The target is the tRNA threonylcarbamoyladenosine biosynthesis protein TsaE from the Parcubacteria group: MKFLSKNVEETAEIASNFAKATLANPNFEKNRAIVVGLYGELGSGKTTFMKYLAKAFGIEETIQSPTYVIEKIYELKDKSFKHLIHIDTYRIEKDEEMINLGWQEIISDSKNLVCIEWPEKVSGIMPHHTVIKFEHAGENERKISIT

The starting design is a 94-residue minibinder: MPEKYKKLFDPFPLLKPIALEALEKLYEKNKKPARRRQGVVVAYFMVKDMDAYRKGKMSEEELRKDYEEQKKGYPEFKPFLEDLFNKLLKKVKQ

This is the structural model for those sequences.
Amino acid sequence: MKFLSKNVEETAEIASNFAKATLANPNFEKNRAIVVGLYGELGSGKTTFMKYLAKAFGIEETIQSPTYVIEKIYELKDKSFKHLIHIDTYRIEKDEEMINLGWQEIISDSKNLVCIEWPEKVSGIMPHHTVIKFEHAGENERKISIT
Amino acid sequence: MPEKYKKLFDPFPLLKPIALEALEKLYEKNKKPARRRQGVVVAYFMVKDMDAYRKGKMSEEELRKDYEEQKKGYPEFKPFLEDLFNKLLKKVKQ
């Protein structure tokens, strides 16, 4: 699906709808995490999307990209998922680093929803995942595709 | 603590014993796997930064900036991060 978002509010609606669809269709039957890759340049809307996605899961704290700590794990209460895991691989230098940090355990747990920024940094180890691409399309406009 | 996480620190033999001691204490105080994992990840990147500083690949200013950003990113881990940082820095400056 492709969207043209005219402002932050439209990006927030896209994120909220994606969260609702994800909650309605959890991955229990496949016994693996739902993995979402967030692709796009700095300032392309990834952090805004993450903010409103997390809000739809009931997370009240401020969401920031976890660049310096690599990952943040948010516990979800009374949801189809137990964890929202927000990962930023900007500081990852090679696939082996992610593997050694326990990547396989994260992606093989059906209670995990994993949202990863800069997934191209670890393209060799990404499982099958939802691809969300963010592109600038004007001052406040963004092209957002979900496949 | 799982052996695979102990092996994570093998590239840093000078700093490994300090990191493992701190992480064993974290494991003793925290039974939740998510909390334990978060500790392992932050400890790994702090040790990696400290090793880069030791080797002259990172300035002390850069090291301290990254350390402060880790504390901002993980306020609940602040005492753990401060204790670990101080011990690692003391070892490197010996």
């Amino acid at each position: 699906m492709k969207f043209l978002s005219k402002n932050v509010e439209e990006t927030a609606e896209i994120a909220s709808n994606f969260a609702k669809a994800t909650l309605a269709n959890p991955n229990f039957e496949k016994n693996r995490a739902i993995v979402v890759g967030l692709y796009g340049e700095l300032g392309s809307g990834k952090t805004t999307f993450m903010k409103y996605l997390a809000k739809a899961f009931g997370i009240e704290e401020t969401i920031q990209s976890p660049t310096y700590v690599i990952e943040k794990i948010y516990e979800l209460k009374d949801k189809s998922f137990k964890h929202l895991i927000h990962i930023d691989t900007y500081r990852i230098e090679k696939d082996e680093e992610m593997i050694n940090l326990g990547w396989q355990e994260i992606i093989s747990d059906s209670k995990n929803l994993v949202c990863i920024e800069w997934p191209e940094k670890v393209s060799g180890i990404m499982p099958h995942h939802t691809v969300i691409k963010f592109e600038h399309a004007g001052e406040n406009e963004r092209k957002i595709s979900i496949t | 603590m799982p052996e695979k996480y102990k092996k994570l620190f093998d590239p840093f033999p000078l700093l490994k014993p300090i990191a493992l001691e701190a992480l064993e204490k974290l494991y003793e105080k925290n039974k939740k796997p998510a909390r334990r994992r978060q500790g392992v990840v932050v400890a790994y990147f702090m040790v990696k930064d400290m090793d880069a500083y030791r080797k002259g690949k990172m300035s002390e200013e850069e090291l301290r900036k990254d350390y402060e950003e880790q504390k901002k990113g993980y306020p609940e881990f602040k005492p753990f991060l401060e204790d670990l940082f101080n011990k690692l820095l003391k070892k490197v400056k010996q």

The target site combines an exposed loop and strand, Y68 to I73, with nonpolar L101 and I106 and charged residues including E71, R91, E97 and E105. The binder lays helix 3 across it, flanked by helices 1 and 4. Every structure here, and every gain, loss or tie, comes from computation rather than measurement.

Each mutant is built on and compared with the baseline, the best design so far. Changed positions always belong to the binder.

## Mutant 1: position 42

The change is V to R at position 42, where the valine rests against target V69. It is expected to make little difference. The arginine keeps that contact and hydrogen bonds to the target backbone at V69 and E71, but binder Y74 loses its own bond to that backbone, so the effects may cancel.

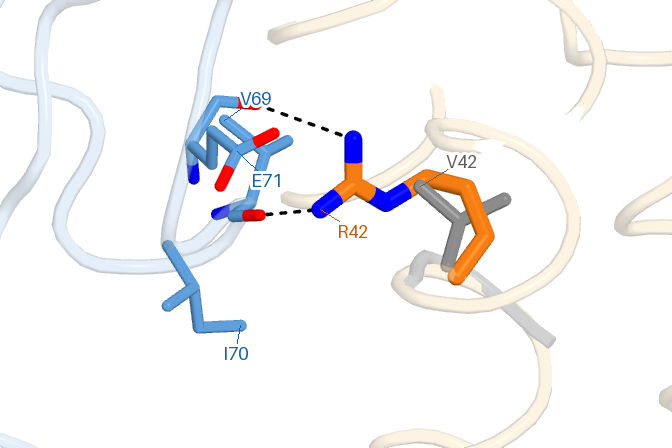
V to R at position 42 beside target V69, I70 and E71, with the old side chain gray, the new one orange and target residues blue. The close-ups each come from a single predicted structure, whose polar contacts are dashed; the description keeps to bonds found in a majority of the models.

## Mutant 2: positions 34, 38 and 66

A to I at position 34 and Q to M at position 38 alter two neighbors of target I73. D to W at position 66 replaces an aspartate that touches target Y68 and pairs with R91. The predicted result is a tie. All three keep their partners, and binder I34 also reaches target H83. Losing the salt bridge and the contacts of binder V41 and V42 may offset the added nonpolar surface.

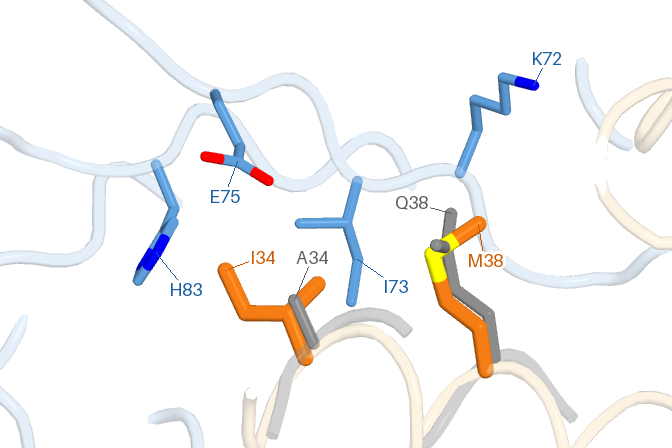
A to I at position 34 and Q to M at position 38, near target I73 and H83.

## Mutant 3: position 65

K to W at position 65 replaces a lysine that only grazes target Y68. This is expected neither to help nor to hurt. The tryptophan does settle against that tyrosine, but extra cover here seems to add little.

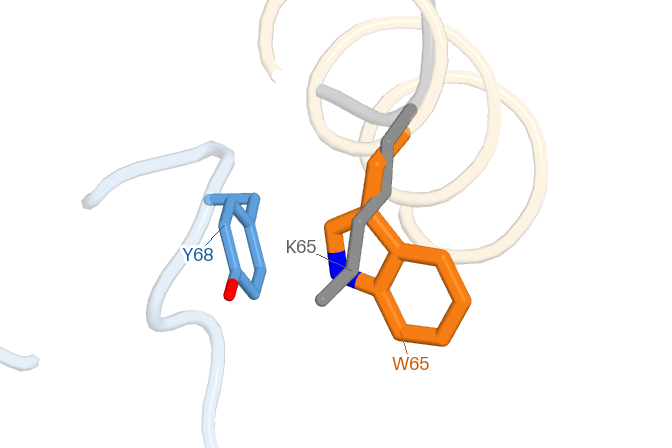
K to W at position 65, beside target Y68.

## Mutant 4: positions 32, 48 and 49

Three salt-bridging residues change: K to R at position 32, facing target E75; K to Y at position 48, facing E93 and E97; and D to Q at position 49, facing R91. Together they are expected to hurt badly. Binder R32 preserves its bridge, but Y48 offers only a hydrogen bond to target E97, and Q49 hardly reaches target R91. Binder Y44 also loses hold of target E97. Disruption of this charged cluster is the likely cost.

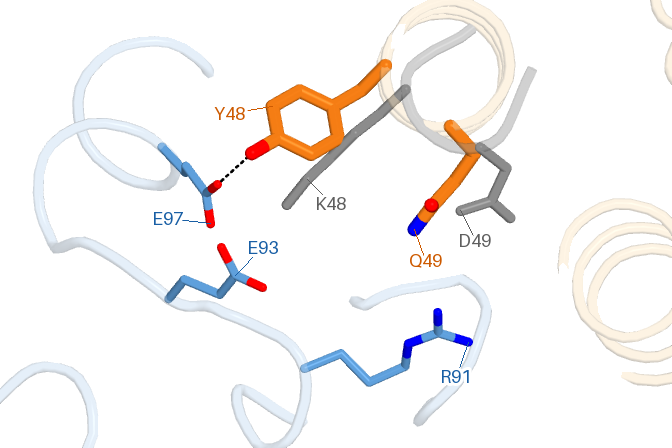
K to Y at position 48 and D to Q at position 49, with target R91, E93 and E97.

## Mutant 5: position 42

V to N at position 42 puts a small polar amide where valine meets target V69. The change is expected to help, and it enters the baseline. The asparagine keeps the same partner, so its own contacts do not explain the gain. The benefit may be indirect: binder Q38 now hydrogen bonds to the backbone of target E71, and binder F45 reaches target V69 and R91.

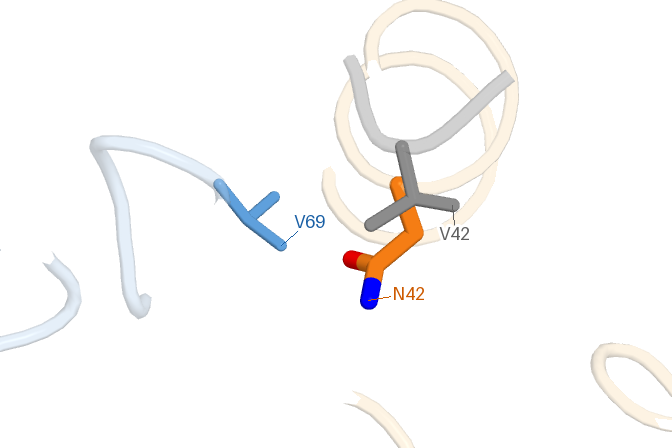
V to N at position 42, next to target V69.

## Mutant 6: position 74

Y to F at position 74 takes the hydroxyl off a ring that lies against target V69 and K72 and bonds to the E71 backbone. No real effect is expected, and the baseline keeps tyrosine. Phenylalanine holds both ring contacts, suggesting that the hydrogen bond is dispensable.

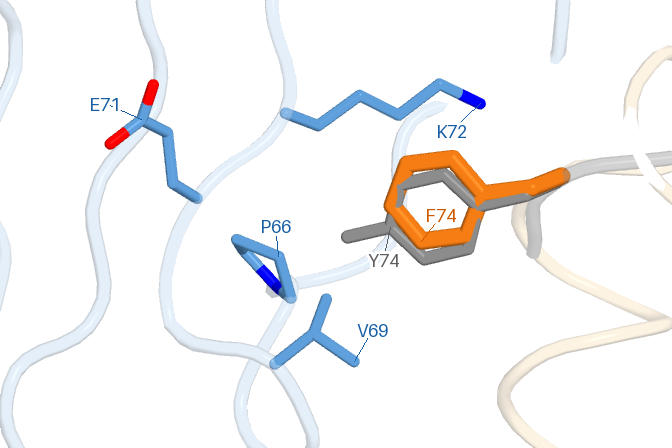
Y to F at position 74, among target V69, E71 and K72.

## Mutant 7: positions 4, 45 and 69

K to Y at position 4 replaces a salt-bridge partner of target E105. F to A at position 45 removes a ring touching target V69, I70, R91 and L101, and E to N at position 69 shortens a neighbor of target Y68. The set is expected to help, and all three carry forward.

Binder Y4 lies along target N100 and G102 and hydrogen bonds to E105. Binder A45 touches target Y68 and V69, while N69 has no lasting partner. The smaller residue at 45 may let helix 3 seat better, since binder Y44 now reaches target I70, but the new tyrosine could matter as much.

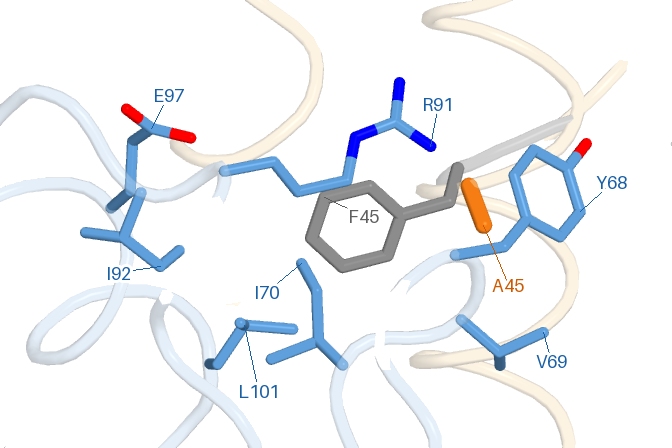
F to A at position 45, facing target Y68, V69, I70, R91 and L101.

## Mutant 8: positions 45 and 73

A to F at position 45 restores the ring where alanine touches target Y68 and V69. G to D at position 73 adds a side chain to a glycine whose backbone bonds to target K72. This pair is expected to hurt. The backbone bond survives and the ring regains its partners, but binder Y44 loses target I70 and binder Y5 loses target L101. That fits a preference for a small residue at 45, although the aspartate may share the blame.

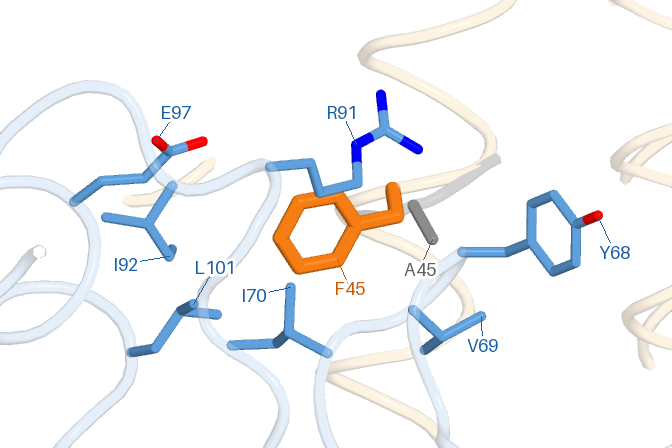
A to F at position 45, with target V69, I70, R91 and L101.

## Mutant 9: positions 7, 37 and 49

K to Q at position 7 alters a residue that just brushes target N100. R to W at position 37 replaces an arginine that pairs with target E71, lies across I73 and I106, and bonds to the L101 backbone. D to L at position 49 replaces a partner of target Y68 and R91.

The combination is expected to hurt. Binder Q7 and L49 make no stable contact. The tryptophan meets target I73, I85 and I106 and hydrogen bonds to E71, but this probably cannot repay the salt bridges lost at positions 37 and 49.

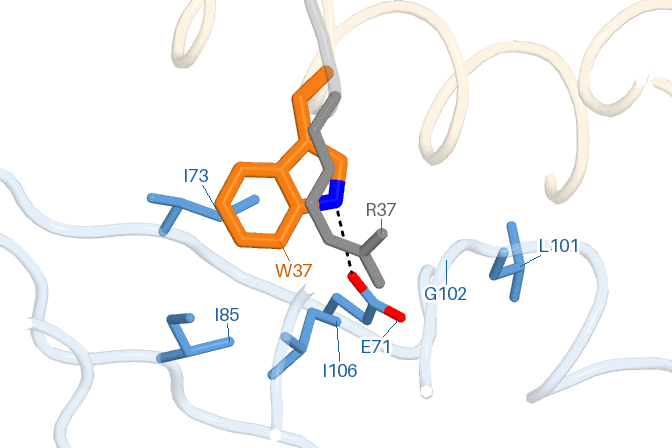
R to W at position 37, among target E71, I73, I85 and I106.

## Mutant 10: positions 48 and 74

K to R at position 48 replaces a lysine that pairs with target E97 close to the like-charged R91. It comes with Y to F at position 74, beside target V69, E71 and K72. These changes are expected to help, and both join the baseline.

The arginine keeps the salt bridge, leans on target R91 and hydrogen bonds to its backbone. The phenylalanine gives up the bond to target E71 and adds contact with Y68. Because it was neutral alone, the arginine's broader hydrogen-bonding group is the likelier source of the gain, though that comparison used an earlier baseline.

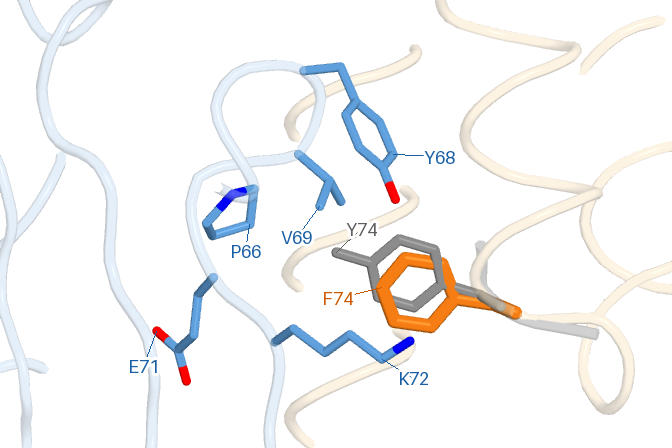
Y to F at position 74, with target Y68, V69 and K72.

## Mutant 11: position 37

R to L at position 37 swaps the arginine spanning target E71, I73, L101 and I106 for a nonpolar residue. It is expected to hurt. Leucine still touches both isoleucines but forms neither the salt bridge nor the backbone hydrogen bond, suggesting that nonpolar contact alone is insufficient here.

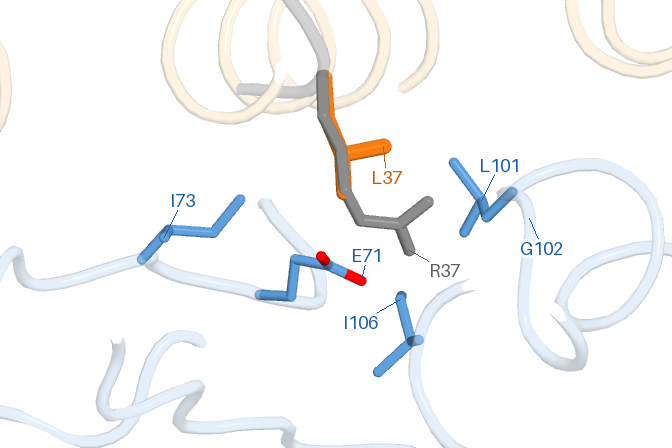
R to L at position 37, near target E71, I73, L101 and I106.

## Mutant 12: positions 38, 66 and 73

Q to V at position 38 removes an amide bonded to the target backbone at E71 and I73. With it come D to Y at position 66, beside target Y68 and R91, and G to W at position 73, bonded to target K72. The trio is expected to hurt severely. The valine loses touch with the target, and the tyrosine keeps Y68 but forfeits the R91 salt bridge. The tryptophan spreads over target Q64 to P66, V69 and K72, which apparently fails to compensate and may itself disturb the fit.

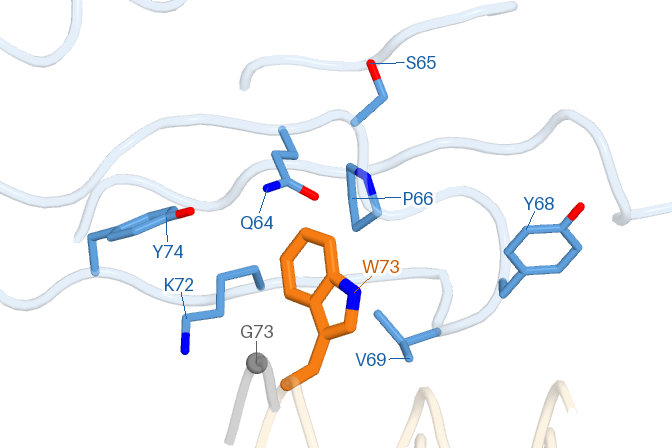
G to W at position 73, with target Q64, S65, P66, V69 and K72.

## Mutant 13: positions 32 and 37

K to M at position 32 alters a lysine now in only faint contact with target E75, and R to P at position 37 replaces the arginine paired with target E71. This mutant is expected to hurt a great deal. Neither new residue engages the target. Proline gives up even the contacts leucine kept and may distort helix 3, making it the more plausible cause.

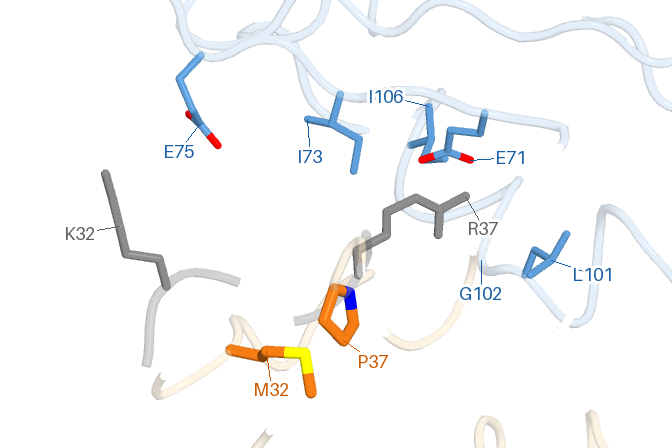
R to P at position 37 and K to M at position 32, near target E71, I73, E75 and I106.

## Mutant 14: position 74

F to L at position 74 replaces the ring nestled among target Y68, V69 and K72. The swap is expected to hurt. Leucine reaches only K72, and binder V41 and N42 also lose target V69. With tyrosine and phenylalanine faring alike, an aromatic ring seems to be what counts.

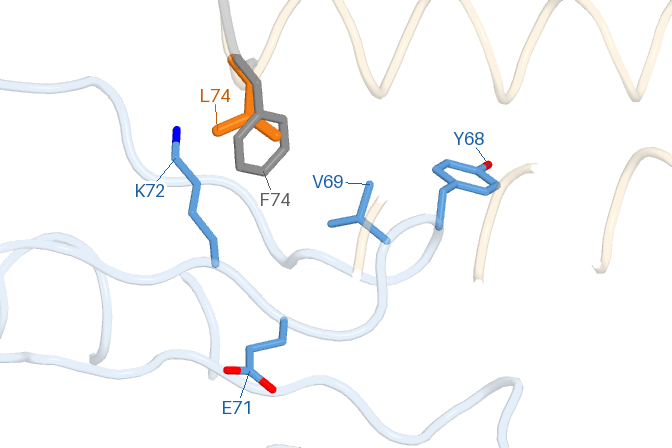
F to L at position 74, beside target Y68, V69 and K72.

## Mutant 15: positions 40 and 70

V to I at position 40 enlarges a residue with no regular target partner, and Q to F at position 70 replaces a neighbor of target Y68. The expected effect is neutral, so neither is kept. The isoleucine stays unengaged and the phenylalanine adds target V69, a gain perhaps balanced by binder Y5 losing target L101.

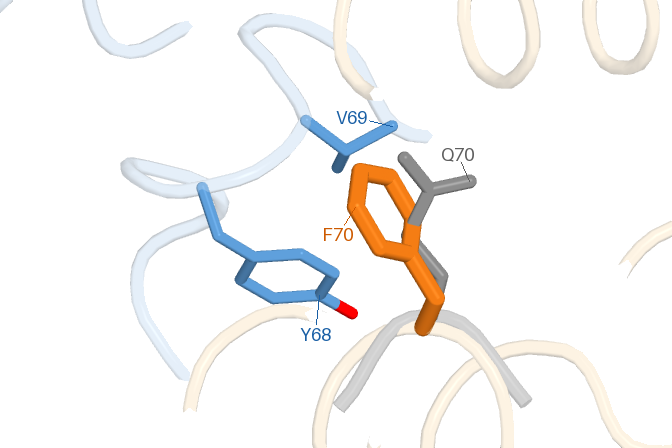
Q to F at position 70, next to target Y68 and V69.

## Mutant 16: position 44

Y to F at position 44 alters a tyrosine that touches target I70, E97 and L101 and hydrogen bonds to E97. Removing its hydroxyl is expected to hurt. The ring stays against I70 and E97 but loses the bond and L101, so the hydroxyl probably helps hold it in place.

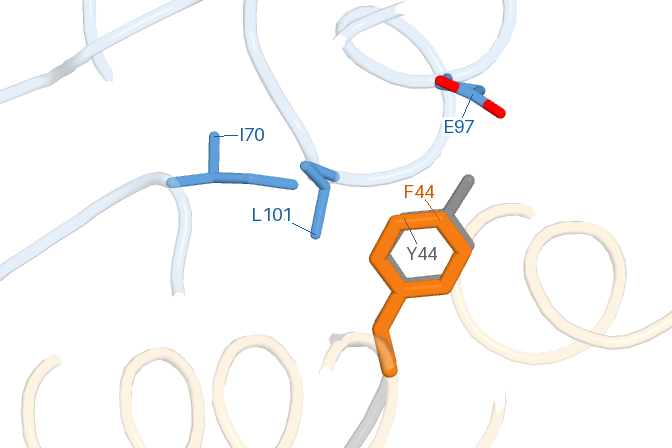
Y to F at position 44, among target I70, E97 and L101.

## Mutant 17: position 44

Y to E at position 44 puts an acid in place of the same ring between target I70, E97 and L101. It is expected to hurt greatly. Glutamate finds no stable partner, and binder R48 loses its bond to the backbone of target R91. Repulsion from target E97 likely compounds the loss of the ring.

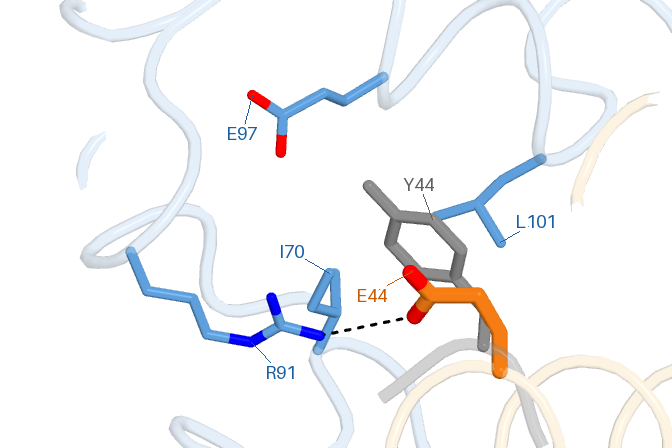
Y to E at position 44, with target I70, R91, E97 and L101.

## What the target wants

The best design is mutant 10, predicted to be far better than the start: MPEYYKKLFDPFPLLKPIALEALEKLYEKNKKPARRRQGVVNAYAMVRDMDAYRKGKMSEEELRKDYENQKKGFPEFKPFLEDLFNKLLKKVKQ

It carries K to Y at position 4, V to N at 42, F to A at 45, K to R at 48, E to N at 69 and Y to F at 74, and its modelled interface is a confident one.

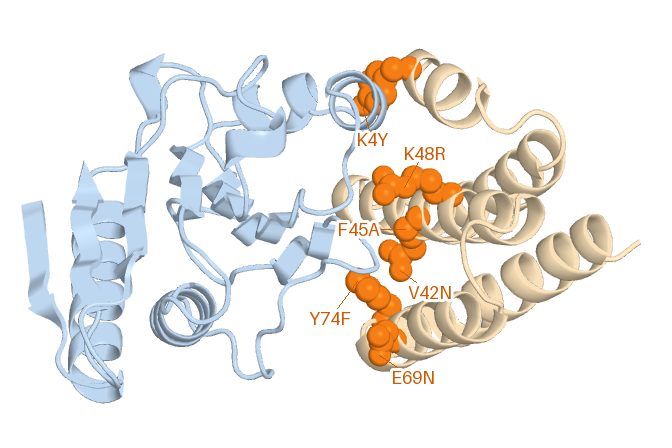
The final complex, with the target pale blue, the binder pale orange and side chains that differ from the start as orange spheres.

The predictions most clearly favor three binder residues. Arginine at 37 pairs with target E71 while covering I73 and I106. Tyrosine at 44 sets its ring against target I70 and L101 and its hydroxyl on E97. An aromatic ring at 74 covers target V69 and K72. Asparagine is also preferred at 42, for less obvious reasons.

On the weaker evidence of grouped changes, they favor arginine at 48 between target R91 and E97, a small residue at 45, and tyrosine at 4 near target N100 to E105. They also support keeping glutamine at 38 for the target's strand backbone and glycine at 73.

The predictions argue against leucine or proline at 37, an acid or a missing hydroxyl at 44, and leucine at 74. Extra aromatic bulk at 65, 66 or 70 brings no expected gain, even though it touches target Y68.